Side-chain substitutions in an antibody Fv against Gyc89Da

A tyrosine on a helix, with acidic residues on either side, is the landmark of this site on Gyc89Da, the soluble guanylate cyclase 89Da of Drosophila melanogaster. The binder was an antibody Fv, made of a VH and a VL chain. All structures and outcomes here are predictions, with no measured affinities behind them.

Target sequence: MYGMLYESVQHYVQEEYGVDIWRKVCHIIDCKHNSFKTHQIYPDKLMPDIAEALSACTGESFDFCMNFFGRCFVRFFSNFGYDKMIRSTGRYFCDFLQSIDNIHLIMRFTYPKMKSPSMQLTNMDDNGAVILYRSSRTGMSKYLIGQMTEVAREFYGLEIKAYVIESQNDISGGTAGPIKLTDGPLTVIVKYRLDFD

Starting Fv: VH: EVQLVESGGGLVQPGGSLRLSCAASGFTFSSYFMHWLRQVPGKGPVWVSRIYSSGKRTNYADSVRGRFTISRDNANNTLFLQMNSLRADDTALYFCARTYKGHYYFDYWGQGTPVTVSS VL: EIVLTQSPVTLSVSPGERVTLSCRASQSVDSKLAWYQQKLGQGPRLLIYKASTRATDIPARFSGSGSETEFTLTISSLQSEDFAVYYCFQYDGWPYTFGQGTKLEIK

Computed backbone of the complex, before any changes:
């Protein structure tokens, strides 16, 4: 993952829990980075490792920490101008949902090695939506739920409840680990339900 | 001067309810995580509940989850504990306490409010 | 969870004496240990954090030492207002826990 994602985590963990918690997290995971470089690639495993360490330090669940990190990234958007990009997708949250794949294509201009998921809006009604998610990454469901929930709140004033209704090839139970490849190329497939208030 | 003042304790029957309050002054209340702890005479304090500075996140000890609700009013510098379905083993002296961001120990406590649950 | 065992449970001493209270952790807590004083009818008062750092407005007669699993609180010259119950508290691992207390009483 690009360092931009880890910068958002560091920033909002320090804001919420303080610098001493962040130092303890870094000590637990044996992280030698004082800061992350926005355009540098870091191991994907670092995200769940940080979540496990933060869980141990704060008493919050792993799933809560991953959800929080998804929210952190959305809050961090203004530092890179992506808040304006999201607002340009349309007036309604479903306009954003239909535009996610296009947003990722635009971001590849700045981040050419970005491995973005496919995010397809498959169903929409007055009470919510269904998203079909495809990725090469496992263990990211709570992170994505955090992102979608925060975008809805911050950009559209919409409270949503997001949850997994179907999954294939993903890690269950909120624990991150090595990707187990059973066929290739492996694809994690998750169906999310978003209930609108 | 930092002050935390608990109130709302008393005698209640098993299955009953109480609402505790903690009035805070002398510091920026909205910058602090707030906690409830309880203490049985002759024993060390035991953590009960935490609420984040924004009020948007709460945590509970397993013994009180589903029965107790922590809340805060940052406009009026007040912390609350709604206690429902009270049991005899909830009998204790209840304290509010604070922690600042980056600190993991309680740097100020109130005087406590007694809660007695008996027939 | 991390258990803190304090010794002695009760200590009878006279004013002016040097007092040492012990706290043992069931596993290492690094230096993330605090000491609290609690007088009858009052809330706990923070004395020491990070094993050895005095909190604001705590008299110099209070000192803490130790690391990992073994910690001590020392009162170099006991004053009449120091008769109270003393608790150690660890904040290294969740859930954060208190010791059972040491009662310091007049001889």
């Amino acid at each position: 993952m690009y360092g931009m994602l880890y910068e958002s985590v560091q920033h909002y963990v320090q804001e919420e829990y303080g610098v001493d918690i962040w130092r303890k997290v870094c000590h637990i995971i044996d992280c030698k980075h004082n800061s992350f470089k926005t355009h540098q690639i870091y191991p994907d495993k670092l995200m769940p490792d940080i979540a496990e360490a933060l869980s141990a330090c704060t008493g919050e669940s792993f799933d809560f920490c991953m959800n929080f990190f998804g929210r952190c990234f959305v809050r961090f958007f203004s530092n890179f101008g992506y808040d304006k990009m999201i607002r340009s997708t349309g007036r309604y949250f479903c306009d954003f949902l239909q535009s996610i794949d296009n947003i990722h294509l635009i971001m590849r201009f700045t981040y050419p090695k970005m491995k973005s998921p496919s995010m397809q809006l498959t169903n929409m009604d007055d009470n919510g939506a269904v998203i079909l998610y495809r990725s090469s990454r496992t263990g990211m469901s709570k992170y994505l739920i955090g992102q979608m929930t925060e975008v809805a709140r911050e950009f559209y004033g919409l409270e949503i409840k997001a949850y997994v209704i179907e999954s294939q090839n993903d890690i269950s139970g909120g624990t991150a680990g090595p990707i187990k490849l059973t066929d290739g190329p492996l694809t994690v497939i998750v169906k999310y339900r978003l209930d609108f208030d | 001067e930092v002050q935390l003042v608990e109130s709302g304790g008393g005698l209640v029957q098993p299955g009953g309810s109480l609402r505790l309050s903690c009035a805070a002054s002398g510091f920026t209340f909205s910058s602090y995580f707030m906690h409830w702890l309880r203490q049985v005479p002759g024993k060390g304090p035991v953590w009960v509940s935490r609420i984040y500075s924004s009020g948007k996140r709460t945590n509970y000890a397993d013994s009180v989850r589903g029965r107790f609700t922590i809340s805060r009013d940052n406009a009026n510098n007040t912390l609350f504990l709604q206690m429902n379905s009270l049991r005899a083993d909830d009998t204790a002296l209840y304290f509010c306490a604070r922690t600042y961001k980056g600190h993991y120990y309680f740097d100020y406590w109130g005087q406590g409010t007694p809660v007695t649950v008996s027939s | 969870e991390i258990v803190l065992t304090q010794s002695p449970v009760t200590l009878s001493v006279s004013p002016g004496e040097r007092v040492t209270l012990s706290c043992r952790a069931s596993q290492s807590v690094d230096s993330k240990l605090a000491w609290y004083q609690q007088k009858l009818g009052q809330g706990p008062r923070l004395l020491i954090y990070k094993a050895s750092t005095r909190a604001t407005d705590i008299p110099a007669r209070f000192s803490g030492s130790g690391s990992e699993t073994e910690f001590t609180l020392t009162i170099s010259s006991l004053q009449s207002e120091d008769f109270a119950v003393y608790y150690c508290f660890q904040y290294d691992g969740w859930p954060y826990t208190f010791g059972q207390g040491t009662k310091l009483e007049i001889k």

Residues are numbered sequentially along each chain, not by an antibody scheme. Binder residues carry the label VH or VL, and unlabelled ones belong to the target. Each design was built on the best one so far, called the reference, and compared with it. The first reference was the starting Fv, which could not be placed reliably on the target.

Design 1 carried VH F33Y, in CDR-H1, and ranked lower than the reference. The substitution added a hydroxyl to an aromatic ring. The docking was uncertain both before and after, so no contact could explain the drop.

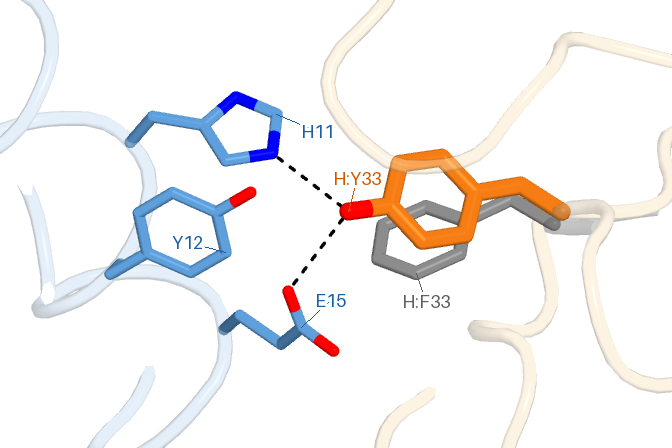
VH F33Y with target H11, Y12 and E15, the old binder laid onto the new pose; in close-ups the old side chain is gray, the new one orange and the target residues blue. Each close-up shows one of several predicted models, with close polar atoms joined by dashes; a bond that most other predictions lack is treated as absent in the text.

Design 2 combined VH R57L in CDR-H2 with VL G93Y in CDR-L3, and the predicted effect was negative. It removed a positive charge from one loop and added a ring to the other. The Fv still had no dependable placement, and neither substitution could be blamed alone.

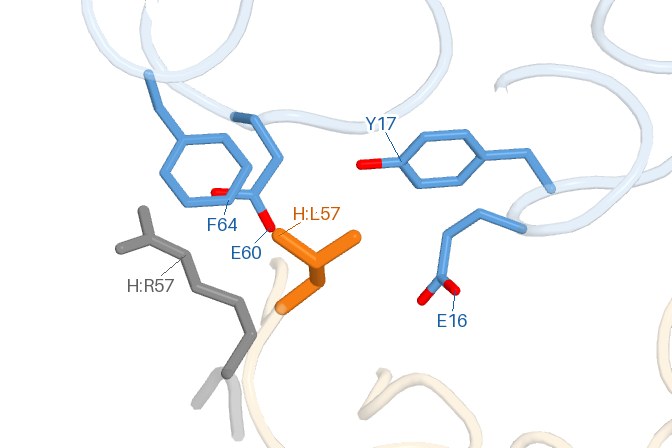
VH R57L with target E16, Y17, E60 and F64.

Design 3, pairing VH F33M with VL G93D, was computed to be unfavorable. A flexible thioether replaced the ring, and a carboxylate appeared where there had been no side chain. The pose remained unresolved, and the starting Fv stayed the reference.

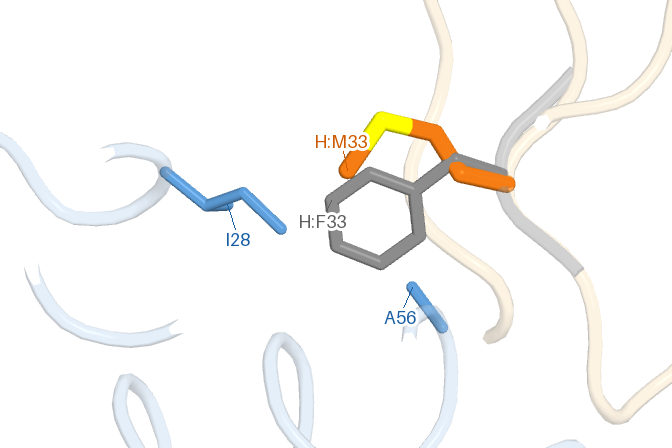
VH F33M with target I28 and A56, the old binder laid onto the new pose.

Design 4 introduced VH F33W and VL G93F, and it ranked higher. The complex now had a well-defined pose, in which VL F93 lay against K24, I28 and A56, while VH W33 only grazed E16. A phenyl ring plausibly suited the nonpolar surface offered by isoleucine, alanine and the stem of a lysine, but the credit could not be divided between the substitutions. Both were carried into the new reference.

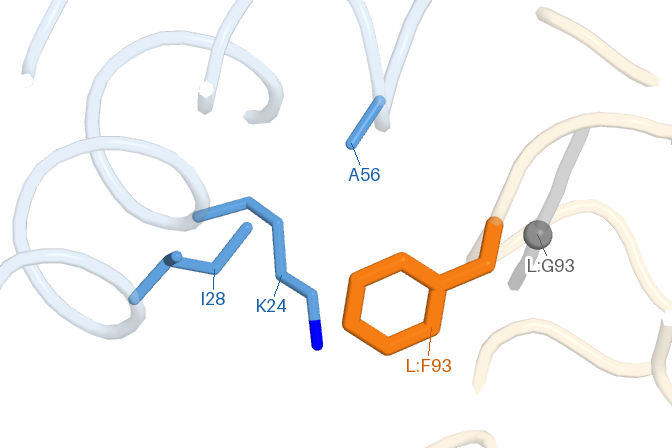
VL G93F with target K24, I28 and A56.

Design 5 made the substitution VL W94T, in CDR-L3, and ranked far lower. In the reference, VL W94 formed a backbone-to-backbone hydrogen bond with A56 and rested on T58 and G59. With threonine, the pose became uncertain. Threonine has the same backbone groups, so the loss probably lay in the indole, which can cover the flat surface at a glycine and may have held the loop in position.

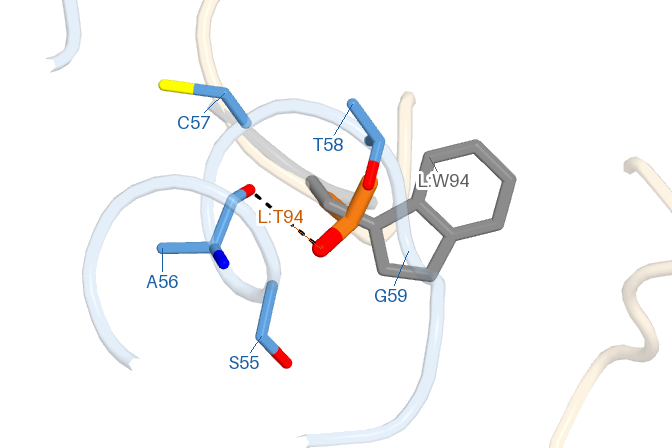
VL W94T with target S55, A56, C57, T58 and G59.

Design 6, VH N59Q in CDR-H2, was computed to be strongly unfavorable. The asparagine had hydrogen-bonded to E60 in a target loop, whereas the glutamine variant could not be docked convincingly. Glutamine offers the same amide one methylene farther out, which suggested that reach mattered here.

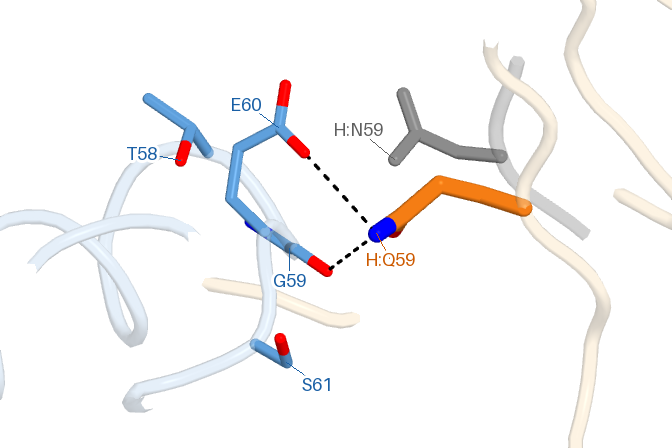
VH N59Q with target T58, G59, E60 and S61.

For design 7, VH W33Y, the predicted effect was large and negative. The tryptophan had only brushed E16, yet with tyrosine the defined pose disappeared. So slight a contact did not explain the result. The larger ring may have supported neighboring binder loops, and the reference kept it.

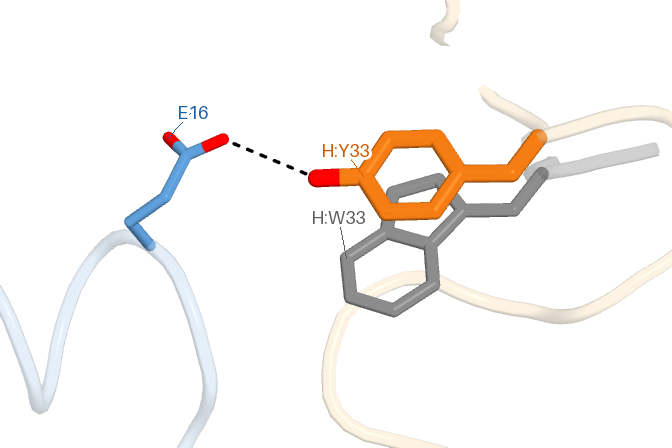
VH W33Y with target E16.

Design 8 carried VH R57K and ranked much lower. The arginine had formed a salt bridge with E60 and leaned on F64, and lysine left the placement in doubt. Positive charge alone was evidently insufficient. Arginine's flat guanidinium can engage both oxygens of a carboxylate and lie against a ring, which lysine probably could not imitate.

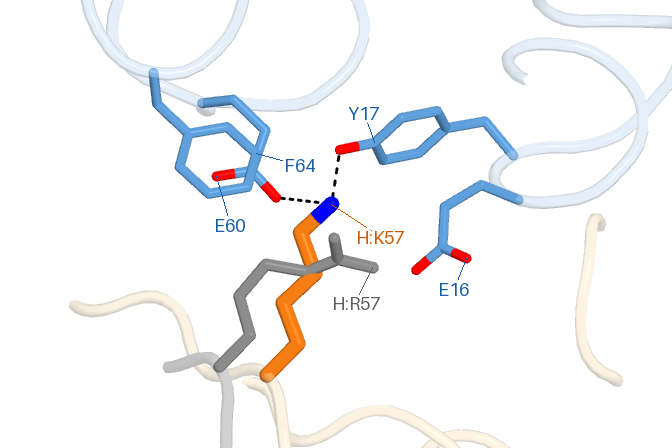
VH R57K with target E16, Y17, E60 and F64.

Design 9, VH Y104W in CDR-H3, was computed to be strongly favorable. The tyrosine had hydrogen-bonded to the backbone of Y17 and touched I21. Tryptophan kept both interactions and added packing against Y17 and T58, so it seemed to fill the space between them more completely while still supplying a donor. Elsewhere, VL K32 came against D20, and VH K101 lost a hydrogen bond to the backbone of E15. This design became the reference.

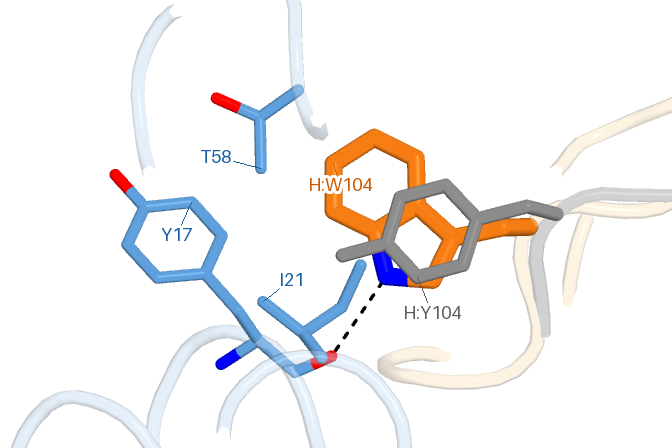
VH Y104W with target Y17, I21 and T58.

Design 10 introduced VH N59S, with a sharply negative predicted effect. Asparagine had still been bonded to E60, but serine gave no trustworthy pose. Its hydroxyl may have fallen short of the glutamate. Together with the glutamine result, this pointed to a narrow geometric requirement that polarity alone did not meet.

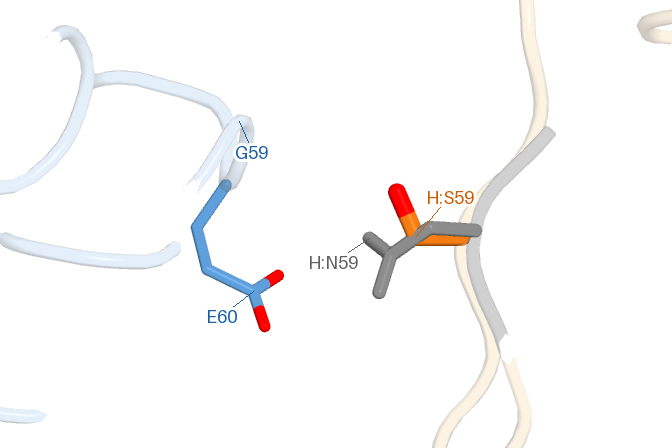
VH N59S with target G59 and E60.

Design 11, VH W104D, ranked far below the reference. The indole had donated a hydrogen bond to the Y17 backbone and nestled among Y17, I21 and T58. Without it, the Fv could no longer be positioned reliably. Aspartate is small and lacks a side-chain donor, and its charge was probably unwelcome near a helix bearing E15, E16 and D20.

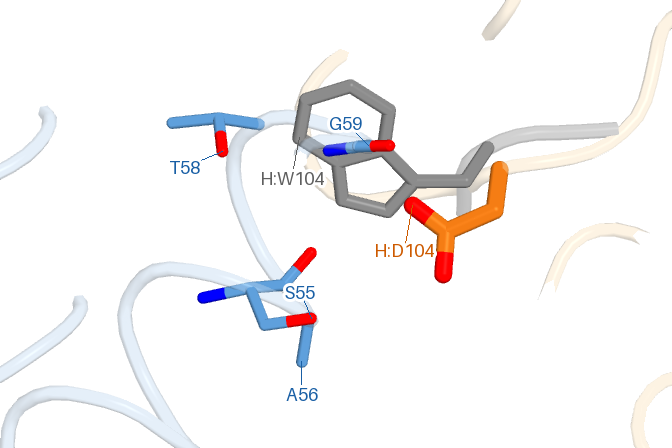
VH W104D with target S55, A56, T58 and G59, the old binder laid onto the new pose.

Design 12 placed VL K32F in CDR-L1, and the predicted effect was large and positive. Lysine had contacted only D20, whereas phenylalanine lay along D20, R23 and K24. The ring likely suited the aliphatic stems of these residues, and it removed a positive charge from beside two basic ones. The surroundings shifted too. VL D30 gained a salt bridge with R23 and the backbone of VL Y91 gained a hydrogen bond to K24, while K24 lost its salt bridge with VL D92 and its packing against VL D92 and VL F93. The substitution was kept in the new reference.

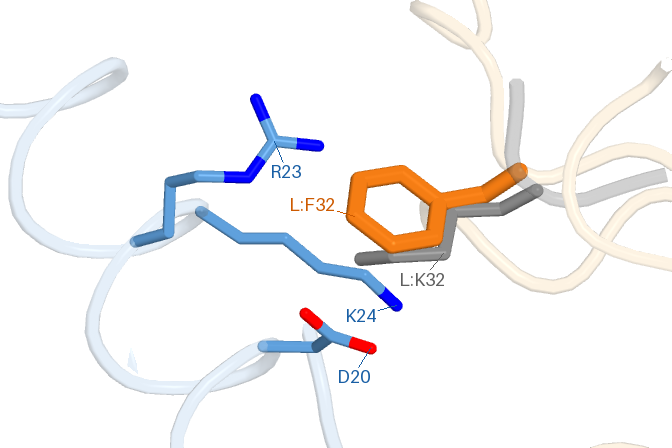
VL K32F with target D20, R23 and K24.

Design 13, VH N59K, was computed to be unfavorable. Although lysine might have been expected to pair with E60, it bonded to the backbone of G59 instead. Salt bridges appeared between VH K101 and E16 and between VL D92 and K24, the latter with a backbone hydrogen bond, but R23 lost its contacts with VL D30 and VL F32. The losses at E60 and R23 apparently outweighed these gains, and the asparagine stayed.

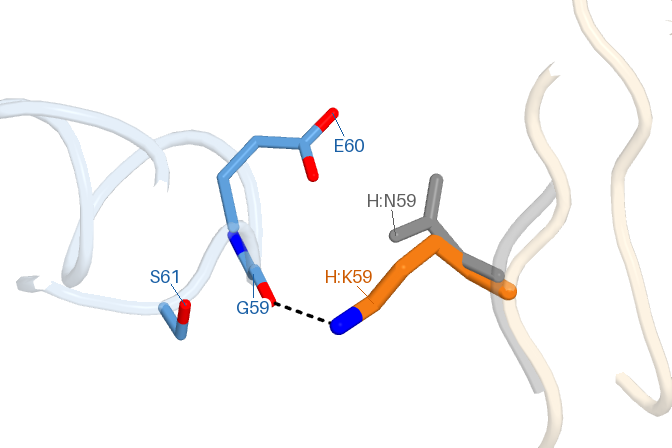
VH N59K with target G59, E60 and S61.

Design 14 carried VL Y91D, in CDR-L3, and ranked lower. Aspartate kept the backbone hydrogen bond to K24 and added a salt bridge with it. VH Y52 gained packing against E60, VL S28 and VL D30 reached H27, and VH K101 lost its contact with E16. These changes did not explain the decline. Perhaps the tyrosine ring had supported the binder's own loops, or the carboxylate was costly to desolvate.

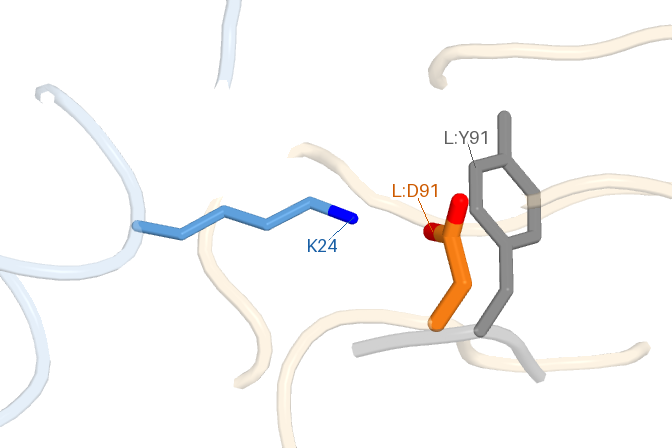
VL Y91D with target K24.

The best overall was design 12, which carried VH F33W, VH Y104W, VL K32F and VL G93F. It ranked far higher than the starting Fv and had a confidently predicted interface.

Final Fv: VH: EVQLVESGGGLVQPGGSLRLSCAASGFTFSSYWMHWLRQVPGKGPVWVSRIYSSGKRTNYADSVRGRFTISRDNANNTLFLQMNSLRADDTALYFCARTYKGHWYFDYWGQGTPVTVSS VL: EIVLTQSPVTLSVSPGERVTLSCRASQSVDSFLAWYQQKLGQGPRLLIYKASTRATDIPARFSGSGSETEFTLTISSLQSEDFAVYYCFQYDFWPYTFGQGTKLEIK

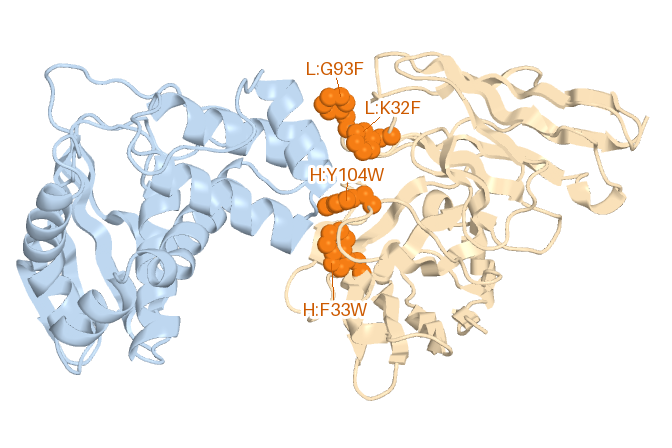
The whole final complex, with the target pale blue, the binder pale orange and the side chains that differ from the start as orange spheres.

The predictions favor aromatic side chains against this target's helices: tryptophan at VH 104 beside Y17, I21 and T58, and phenylalanine at VL 32 along D20, R23 and K24. They also favor the jointly introduced VH W33 and VL F93, which finished against Y17 and I28 respectively, and VL W94 over T58 and G59. At E60 they call for precise polar partners, arginine at VH 57 and asparagine at VH 59. In the model, these were accompanied by hydrogen bonds from VH Y52 to E60, VH R50 to the T58 backbone and VL Y96 to the C57 backbone, and by salt bridges from VL D30 to R23 and VL K50 to D20. The predictions argue against shrinking the interface tryptophans, making even conservative swaps at VH 57 or VH 59, and trading the ring at VH 104 or VL 91 for aspartate, even where that creates a salt bridge.